# Mutating a minibinder against a Leptospira LBL_2463 family protein

The target was an LBL_2463 family protein from Leptospira, possibly a single domain of it.

Target sequence: MLKDFVYSINVSAGNEYPRKDDGLDPYSTWLYVLFENELQSCMRIVVKKPENLIPLESAFLAENPEKQYCVTESNVADWNSVAFVTSLKGAKAAKLNFACVAEYCLNQNFDIVYGMFNDQRKGIGRIYLEAGAEISKKFSGKIAFKDFKTFGKPATFTIIEIKKNSLQKLSEILRS

Starting binder: MKIELDDEAYAEIAKAALEKLKKPFTISLDDGEIFDARRFRIYDENDKLVGYLYVFSNGDAFPVLNDIKGLKL

This is the structural model for those sequences.
């Protein structure tokens, strides 16, 4: 159901989103927001273990498709599958979702949380960057996923690093 | 003119919203700083923290749930 929601939101946003099981459920935590018992926003955190790849590593470099990044740090996670309804309630739900995921990540004591944003859909990227997340210097190349297209063209993603100070700021996004 | 809800009113809205989830969850008021809202911790039947319920001064309520493997909505 959460994966169906993510797919549905991506299609409505103009994305061709591949629907296949990536086998990451055992390493995943989902946080999601309801309004009147209807799903409004959801997000996934995938923990890096020795036996699994995170979405950042499963992607290929857009300019060099035979290459992939390798994450060697321990105690890291990948924040992905960000989807929310494009409405006033959905936007409010998304703010809660970002704050709660950030709080969750702080409580898990991850040293770094990797994320990404679609280069052709800047709304999610703006939220992270305004909270002080940084474009990754270590993983500075754009990445892509097989069969993921935005407006009919292969989508590219910018990798970001979300450290504890940015997580703290995101967790406080409702303070206005 | 500003209309402020008292804690009992927030709790009543929270209880109604919790009942809509149709799960054996319980809540307790959280003591964190939240502007224009109250936050309640949501616990499952084993007293495990499973999320937060945000109730805003306009009466809107948003459960935020986490770490529930296999849960379908």
């Amino acid at each position: 159901m959460l994966k169906d929601f993510v797919y549905s939101i991506n299609v409505s946003a103009g994305n061709e989103y591949p629907r296949k099981d990536d086998g990451l459920d055992p390493y995943s935590t989902w946080l999601y927001v309801l309004f009147e018992n209807e799903l409004q926003s959801c997000m996934r955190i995938v923990v890096k273990k020795p036996e699994n790849l995170i979405p950042l590593e499963s992607a290929f470099l857009a300019e060099n498709p035979e290459k992939q990044y390798c994450v060697t740090e321990s105690n890291v996670a990948d924040w992905n599958s960000v989807a929310f309804v494009t409405s006033l309630k959905g936007a409010k739900a998304a703010k809660l979702n970002f704050a709660c995921v950030a709080e969750y990540c702080l409580n898990q004591n991850f040293d770094i949380v990797y994320g990404m944003f679609n280069d052709q859909r800047k709304g999610i990227g703006r939220i992270y960057l305004e909270a002080g997340a940084e474009i990754s210097k270590k993983f500075s190349g754009k990445i892509a996923f097989k069969d993921f297209k935005t407006f009919g063209k292969p989508a590219t993603f910018t990798i970001i690093e979300i450290k504890k100070n940015s997580l703290q700021k995101l967790s406080e996004i409702l303070r206005s | 003119m500003k209309i402020e809800l008292d804690d009992e009113a927030y709790a009543e809205i929270a209880k109604a919203a919790l009942e809509k989830l149709k799960k054996p969850f319980t809540i307790s008021l959280d003591d964190g700083e939240i502007f224009d809202a109250r936050r309640f911790r949501i616990y499952d039947e084993n007293d495990k923290l499973v999320g937060y319920l945000y109730v805003f001064s306009n009466g809107d309520a948003f459960p935020v749930l986490n770490d529930i493997k296999g849960l379908k909505l």

All structures and outcomes here come from computed predictions of the interface, and no affinity was measured.

## The binder's strands and tail

The first candidate was F56S+L65Y. Binder Phe56 had rested on target Lys92 and Leu96, while Leu65 packed against target Tyr32 and hydrogen-bonded to its backbone. The pair likely disfavored complex formation strongly, and the starting design stayed the parent. No reliable pose emerged. Serine may have left too little side chain to cover the target's helix, or tyrosine may have crowded the strand pairing.

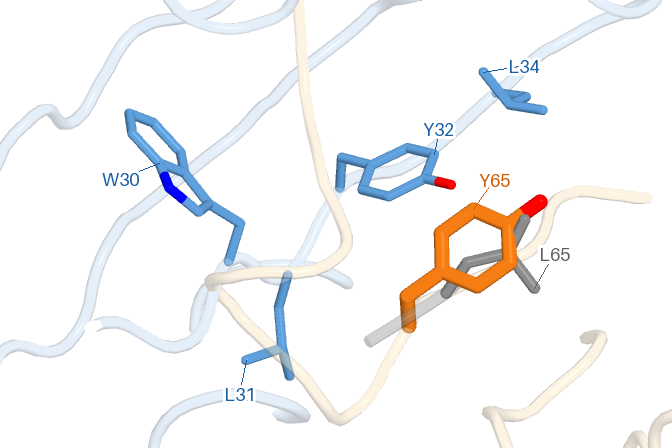
L65Y laid onto the parent's pose near target Trp30, Leu31, Tyr32 and Leu34, with the old side chain gray, the new one orange and target residues blue. The close-ups each come from a single predicted structure, whose polar contacts are dashed; the text goes by what most predictions agree on, which may be fewer bonds.

Next came N66I+L73A. Asn66, on the binder's fourth strand, had lain against target Leu31, and the terminal Leu73 against target Tyr32. This binder was predicted to engage the target far more tightly than the parent, and replaced it. Ile66 kept the Leu31 contact, Ala73 grazed target Met1, Leu2 and Trp30, and binder Lys69 gained a backbone hydrogen bond to target Ser28. Isoleucine favors strands and suits a greasy neighbor, though the smaller terminal residue may also have let the tail settle.

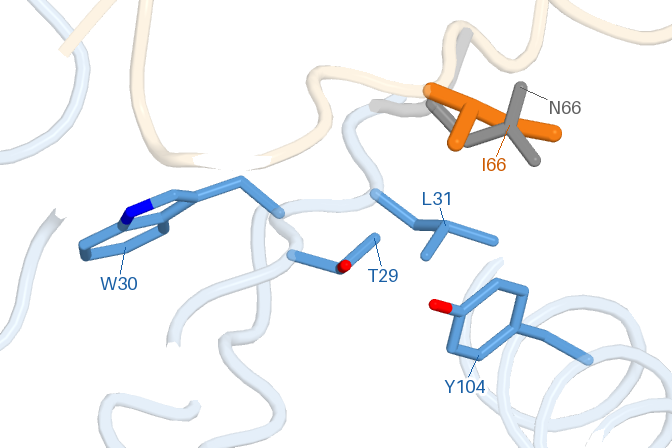
N66I beside target Thr29, Trp30, Leu31 and Tyr104.

Y54F+F62R changed two binder aromatics. Tyr54 had covered target Leu96, Cys100 and Leu174, and Phe62 had nestled among target Val33, Phe35, Lys92, Ala93 and Leu96. For binding, the pair presumably made the design far inferior to the parent, and it was dropped. The complex had no dependable pose. Arginine was the likelier culprit, since it would put a positive charge in a largely nonpolar pocket next to a lysine.

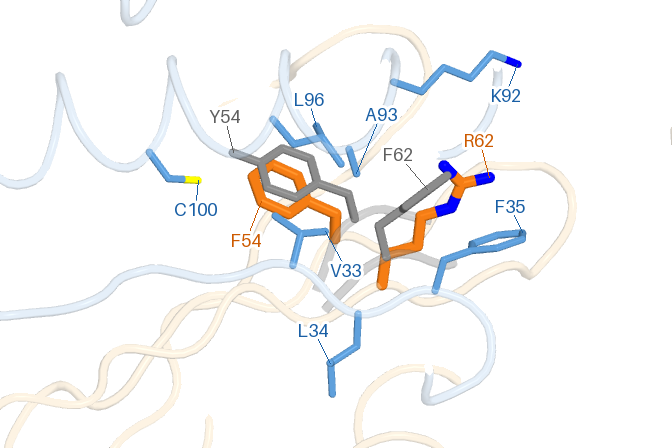
F62R and Y54F with target Val33, Leu34, Phe35, Lys92, Ala93, Leu96 and Cys100.

In F56Q+G70K, the binder's Phe56 had again been lying on target Lys92 and Leu96, while its Gly70 only brushed target Asp25, Ser28 and Trp30. The mutations likely disfavored complex formation by a wide margin and were not kept. Gln56 hardly reached Lys92, and Lys70 found no stable partner. New contacts from binder Lys69 to target Asp25 and binder Leu71 to target Pro26 did not compensate. Losing the ring probably hurt, but glycine's flexibility may have mattered too.

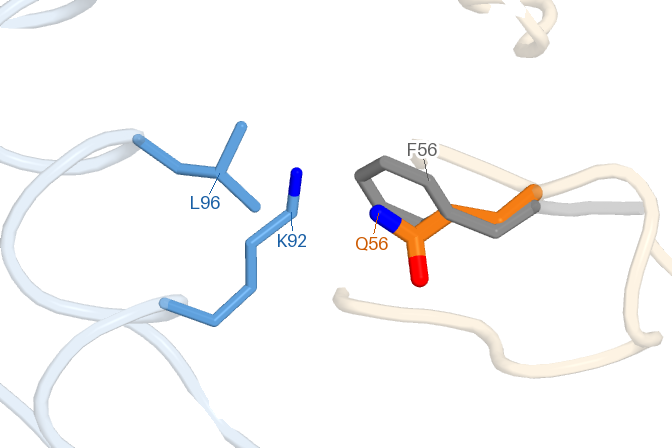
F56Q with target Lys92 and Leu96.

D60E+L65S altered the fourth strand, where Asp60 had touched target Phe35 and formed a salt bridge with target Lys89, and Leu65 had paired with target Tyr32. The resulting binder was expected to hold the target far less tightly, so the parent stood. No trustworthy pose was found. Glutamate keeps the charge but lengthens its reach, and serine gives up leucine's nonpolar surface. Either could have been responsible.

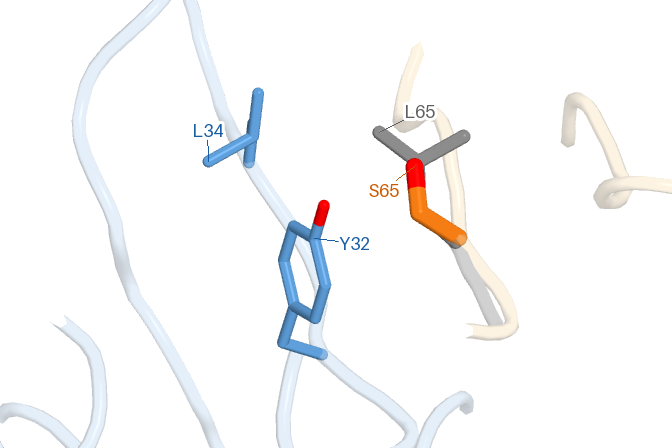
L65S with target Tyr32 and Leu34.

## Around the target's C-terminus and edge strand

The next candidate was G32I+Y54F. Gly32, in a binder loop, had scarcely met target Arg175, and Tyr54 sat on target Leu96, Cys100 and Leu174. As a binding partner, this design was presumably superior to the parent, and it took over. Ile32 packed on Arg175, probably against the nonpolar part of its side chain, and binder Arg39 no longer sat close to that like charge. Phe54 kept the tyrosine's partners, suggesting that the hydroxyl was dispensable and that F62R had caused the earlier collapse.

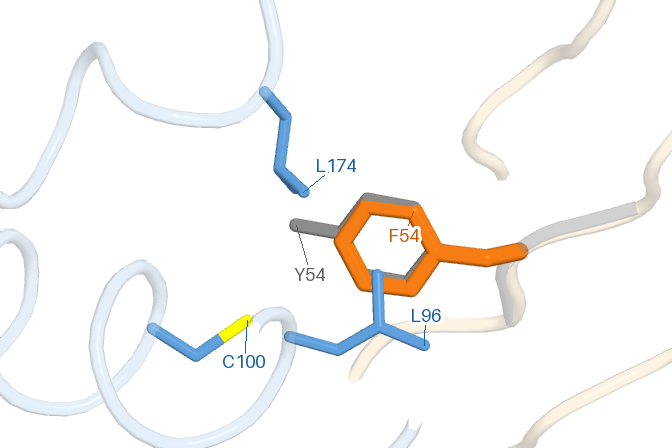
Y54F with target Leu96, Cys100 and Leu174.

L21F+D60N followed. Leu21, on the binder's helix, had lightly touched target Leu34 and Asn37, while Asp60 contacted target Phe35 and Lys89. The combination likely disfavored complex formation and was set aside. Phe21 packed on Leu34 and Asn60 stayed on Phe35, but the salt bridge to Lys89 vanished. Losing the charge was a plausible cause, although a bulkier residue at 21 could have contributed.

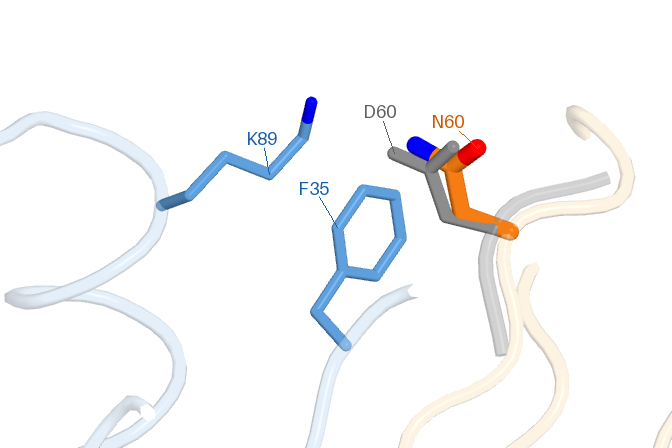
D60N with target Phe35 and Lys89.

L21Y+P63Q changed that same lightly engaged leucine along with binder Pro63, which had both packed on target Leu34 and hydrogen-bonded to its backbone. This binder was predicted to engage the target less tightly than the parent, which was retained. Tyr21 made no lasting contact, and Gln63 kept the hydrogen bond but lost the packing. Proline's compact, nonpolar ring probably suited Leu34 better, though the tyrosine may share the blame.

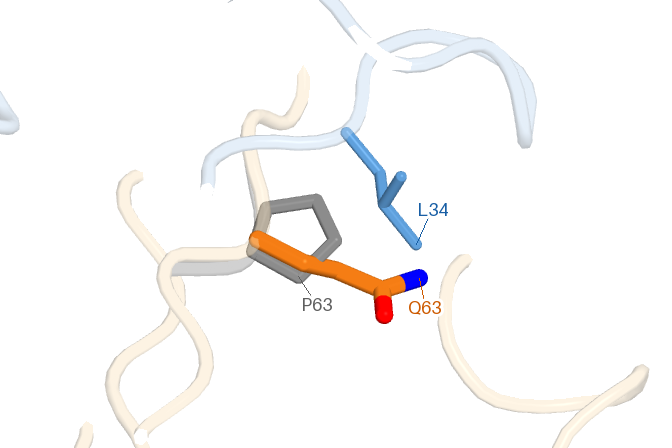
P63Q with target Leu34.

F35P+L49F replaced two binder loop residues, neither of which had a consistent target contact in the parent. The pair presumably made the binder superior at recognizing the target, and both mutations were carried forward. Pro35 packed on target Arg175, while Phe49 remained out of contact. Proline may have stiffened the loop against the target's C-terminus, but an indirect effect of Phe49 could not be excluded.

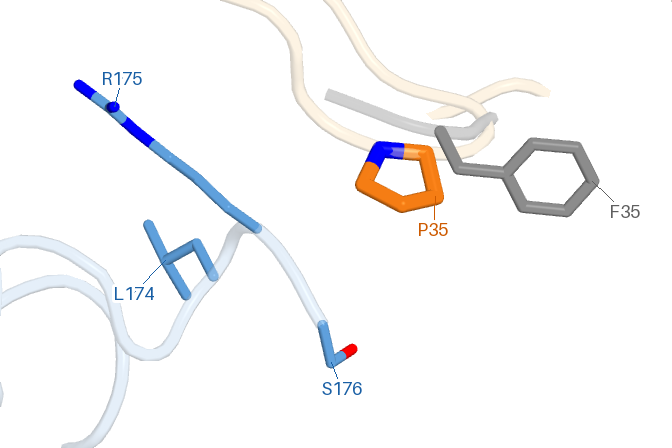
F35P with target Leu174, Arg175 and Ser176.

I32G+I66N restored two starting residues, removing the isoleucines that had rested on target Arg175 and Leu31, respectively. The reversion likely disfavored complex formation, so both isoleucines stayed. Gly32 lost its hold on Arg175, Asn66 still lay on Leu31, and binder Tyr52 picked up target Glu103. This supported the value of nonpolar bulk at one or both sites, without separating them.

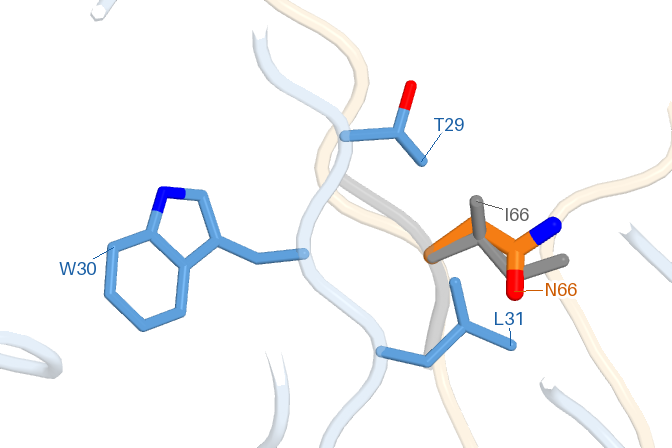
I66N beside target Thr29, Trp30 and Leu31.

## The rim of the interface

In K20Q+A37K, binder Lys20 had made a hydrogen bond to target Asn37 involving the backbone, and Ala37, on the binder's second strand, had no regular partner. The candidate was modelled as binding less tightly than the parent and was discarded. Gln20 only skimmed target Glu36 and Asn37. Lys37 packed on target Leu174 and hydrogen-bonded to its backbone, but binder Ile32 and Pro35 both lost Arg175. The added positive charge may have pushed that arginine away, costing more than the new contacts gained.

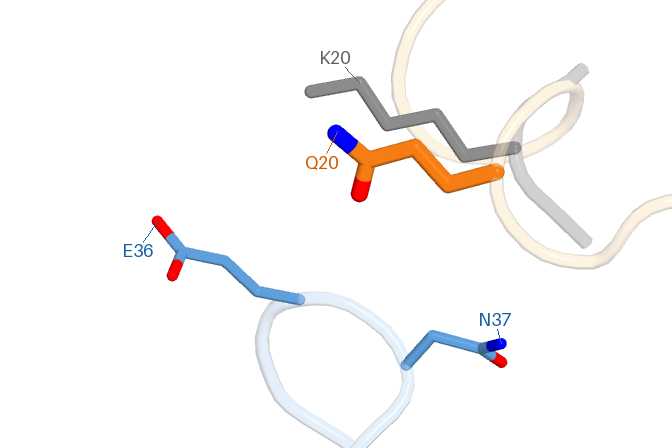
K20Q with target Glu36 and Asn37.

K20Q+K72N paired the same helix mutation with one in the binder's tail, where Lys72 had hydrogen-bonded to target Tyr32. For binding, it presumably left the design on par with the parent, which stayed. Gln20 again just brushed Glu36 and Asn37, while Asn72 packed on target Met1 and Leu2 and made a backbone hydrogen bond with Leu2. The tail seemed to have traded one anchor for another, and the tolerance of Gln20 pointed to A37K as the previous candidate's problem.

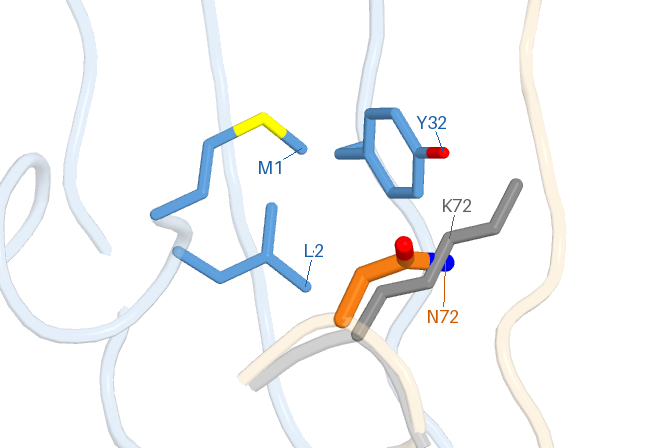
K72N with target Met1, Leu2 and Tyr32.

L21M+K72N removed binder Leu21, with its faint contacts to target Leu34 and Asn37, and again the lysine bonded to target Tyr32. The pair likely left complex formation essentially unaffected and was not adopted. Met21 had no persistent contact, and Asn72 again bonded to the backbone of target Leu2. Position 21 apparently contributed little directly.

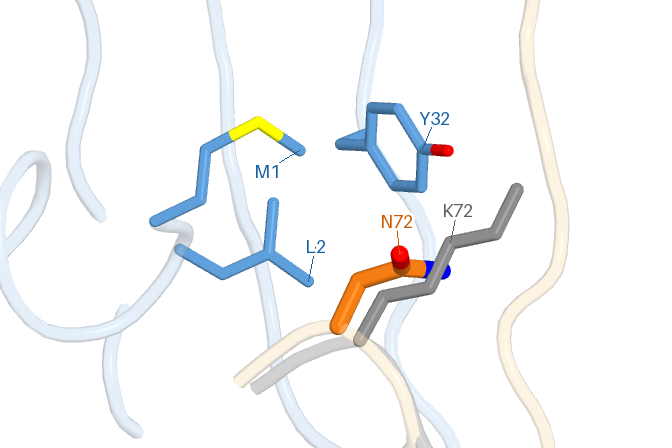
K72N in the L21M+K72N candidate, with target Met1, Leu2 and Tyr32.

## The target's helical face and the flanking loops

P35I+F54M replaced the binder proline resting on target Arg175 and the ring spanning target Leu96, Cys100 and Leu174. This binder was predicted to engage the target far less tightly, and the parent was kept. Ile35 lay on target Ser176 instead, and Met54 retained only Leu96. A new contact between binder Ile68 and target Thr29 did not rescue it. Methionine probably could not cover the patch as a flat ring did, and the loop may also have missed proline's rigidity.

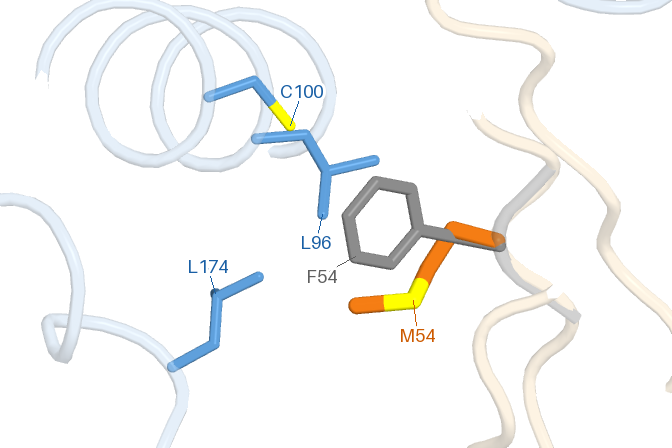
F54M with target Leu96, Cys100 and Leu174.

K20Q+K69G changed the binder lysine bonded to target Asn37 and another whose backbone paired with target Ser28. The design was presumably about equal to the parent in binding, and did not displace it. Gln20 made the same glancing contacts as before, and Gly69 preserved the Ser28 bond. That made sense, since a bond between backbones does not require a lysine side chain.

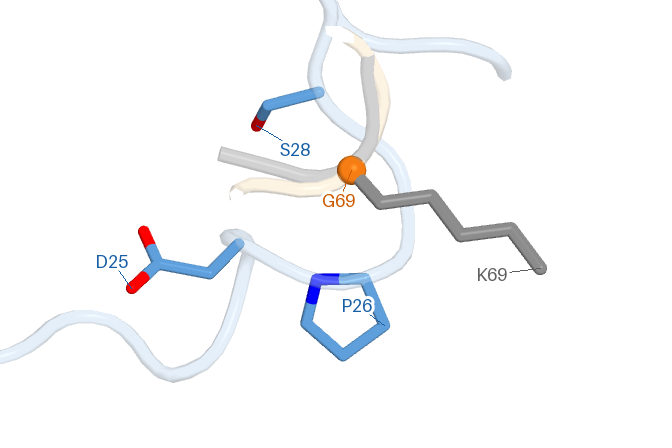
K69G with target Asp25, Pro26 and Ser28.

In E33R+F56Y, binder Glu33 had only grazed target Arg175, while Phe56 lay on target Lys92 and Leu96. The mutations likely left complex formation about unchanged, and neither was kept. Arg33 remained at the fringe of Arg175, perhaps too loosely engaged for the charge reversal to matter. Tyr56 held Lys92 but no longer packed on Leu96. Alongside the serine and glutamine candidates, this suggested that a ring at 56 mattered more than that particular contact.

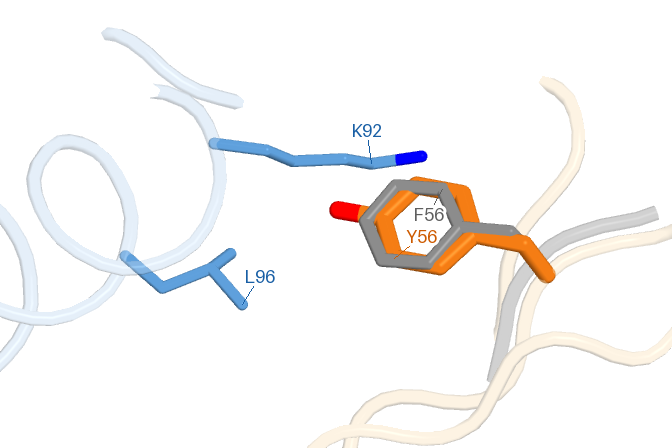
F56Y with target Lys92 and Leu96.

## What this target wants from a binder

The best design overall carried G32I+F35P+L49F+Y54F+N66I+L73A. It had a confidently modelled interface and was predicted to bind far better than the start.

Final binder: MKIELDDEAYAEIAKAALEKLKKPFTISLDDIEIPDARRFRIYDENDKFVGYLFVFSNGDAFPVLIDIKGLKA

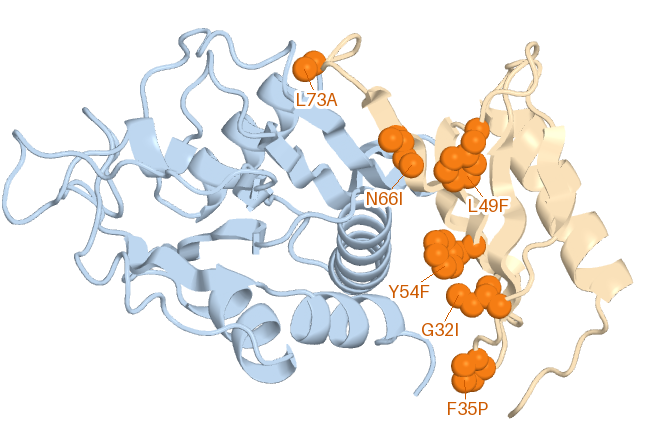
The whole final complex, with the target pale blue, the binder pale orange and side chains that differ from the start as orange spheres.

The predictions favored a binder strand that paired its backbone with the target's, through binder positions 63, 65 and 67 to target Leu34, Tyr32 and Trp30, with the following loop bonded to Ser28. The preferred side chains along it were nonpolar: Pro63, Leu65 and Ile66, alongside the untested Val64. They also favored aromatic rings against the target's helical face, with Phe62 in the pocket, Phe or Tyr at 54 and 56, and Asp60 nearby to pair with target Lys89. Ile32 and Pro35 suited target Arg175, while binder positions 20, 33, 69 and 72 tolerated the substitutions tried.

Since every mutation came in a pair, these assignments remain inferences. With that caveat, the predictions argued against a charge at 62, non-aromatic residues at 54 or 56, serine or tyrosine at 65, changes to Asp60 or Pro63, and a lysine at 37 that could displace the target's Arg175.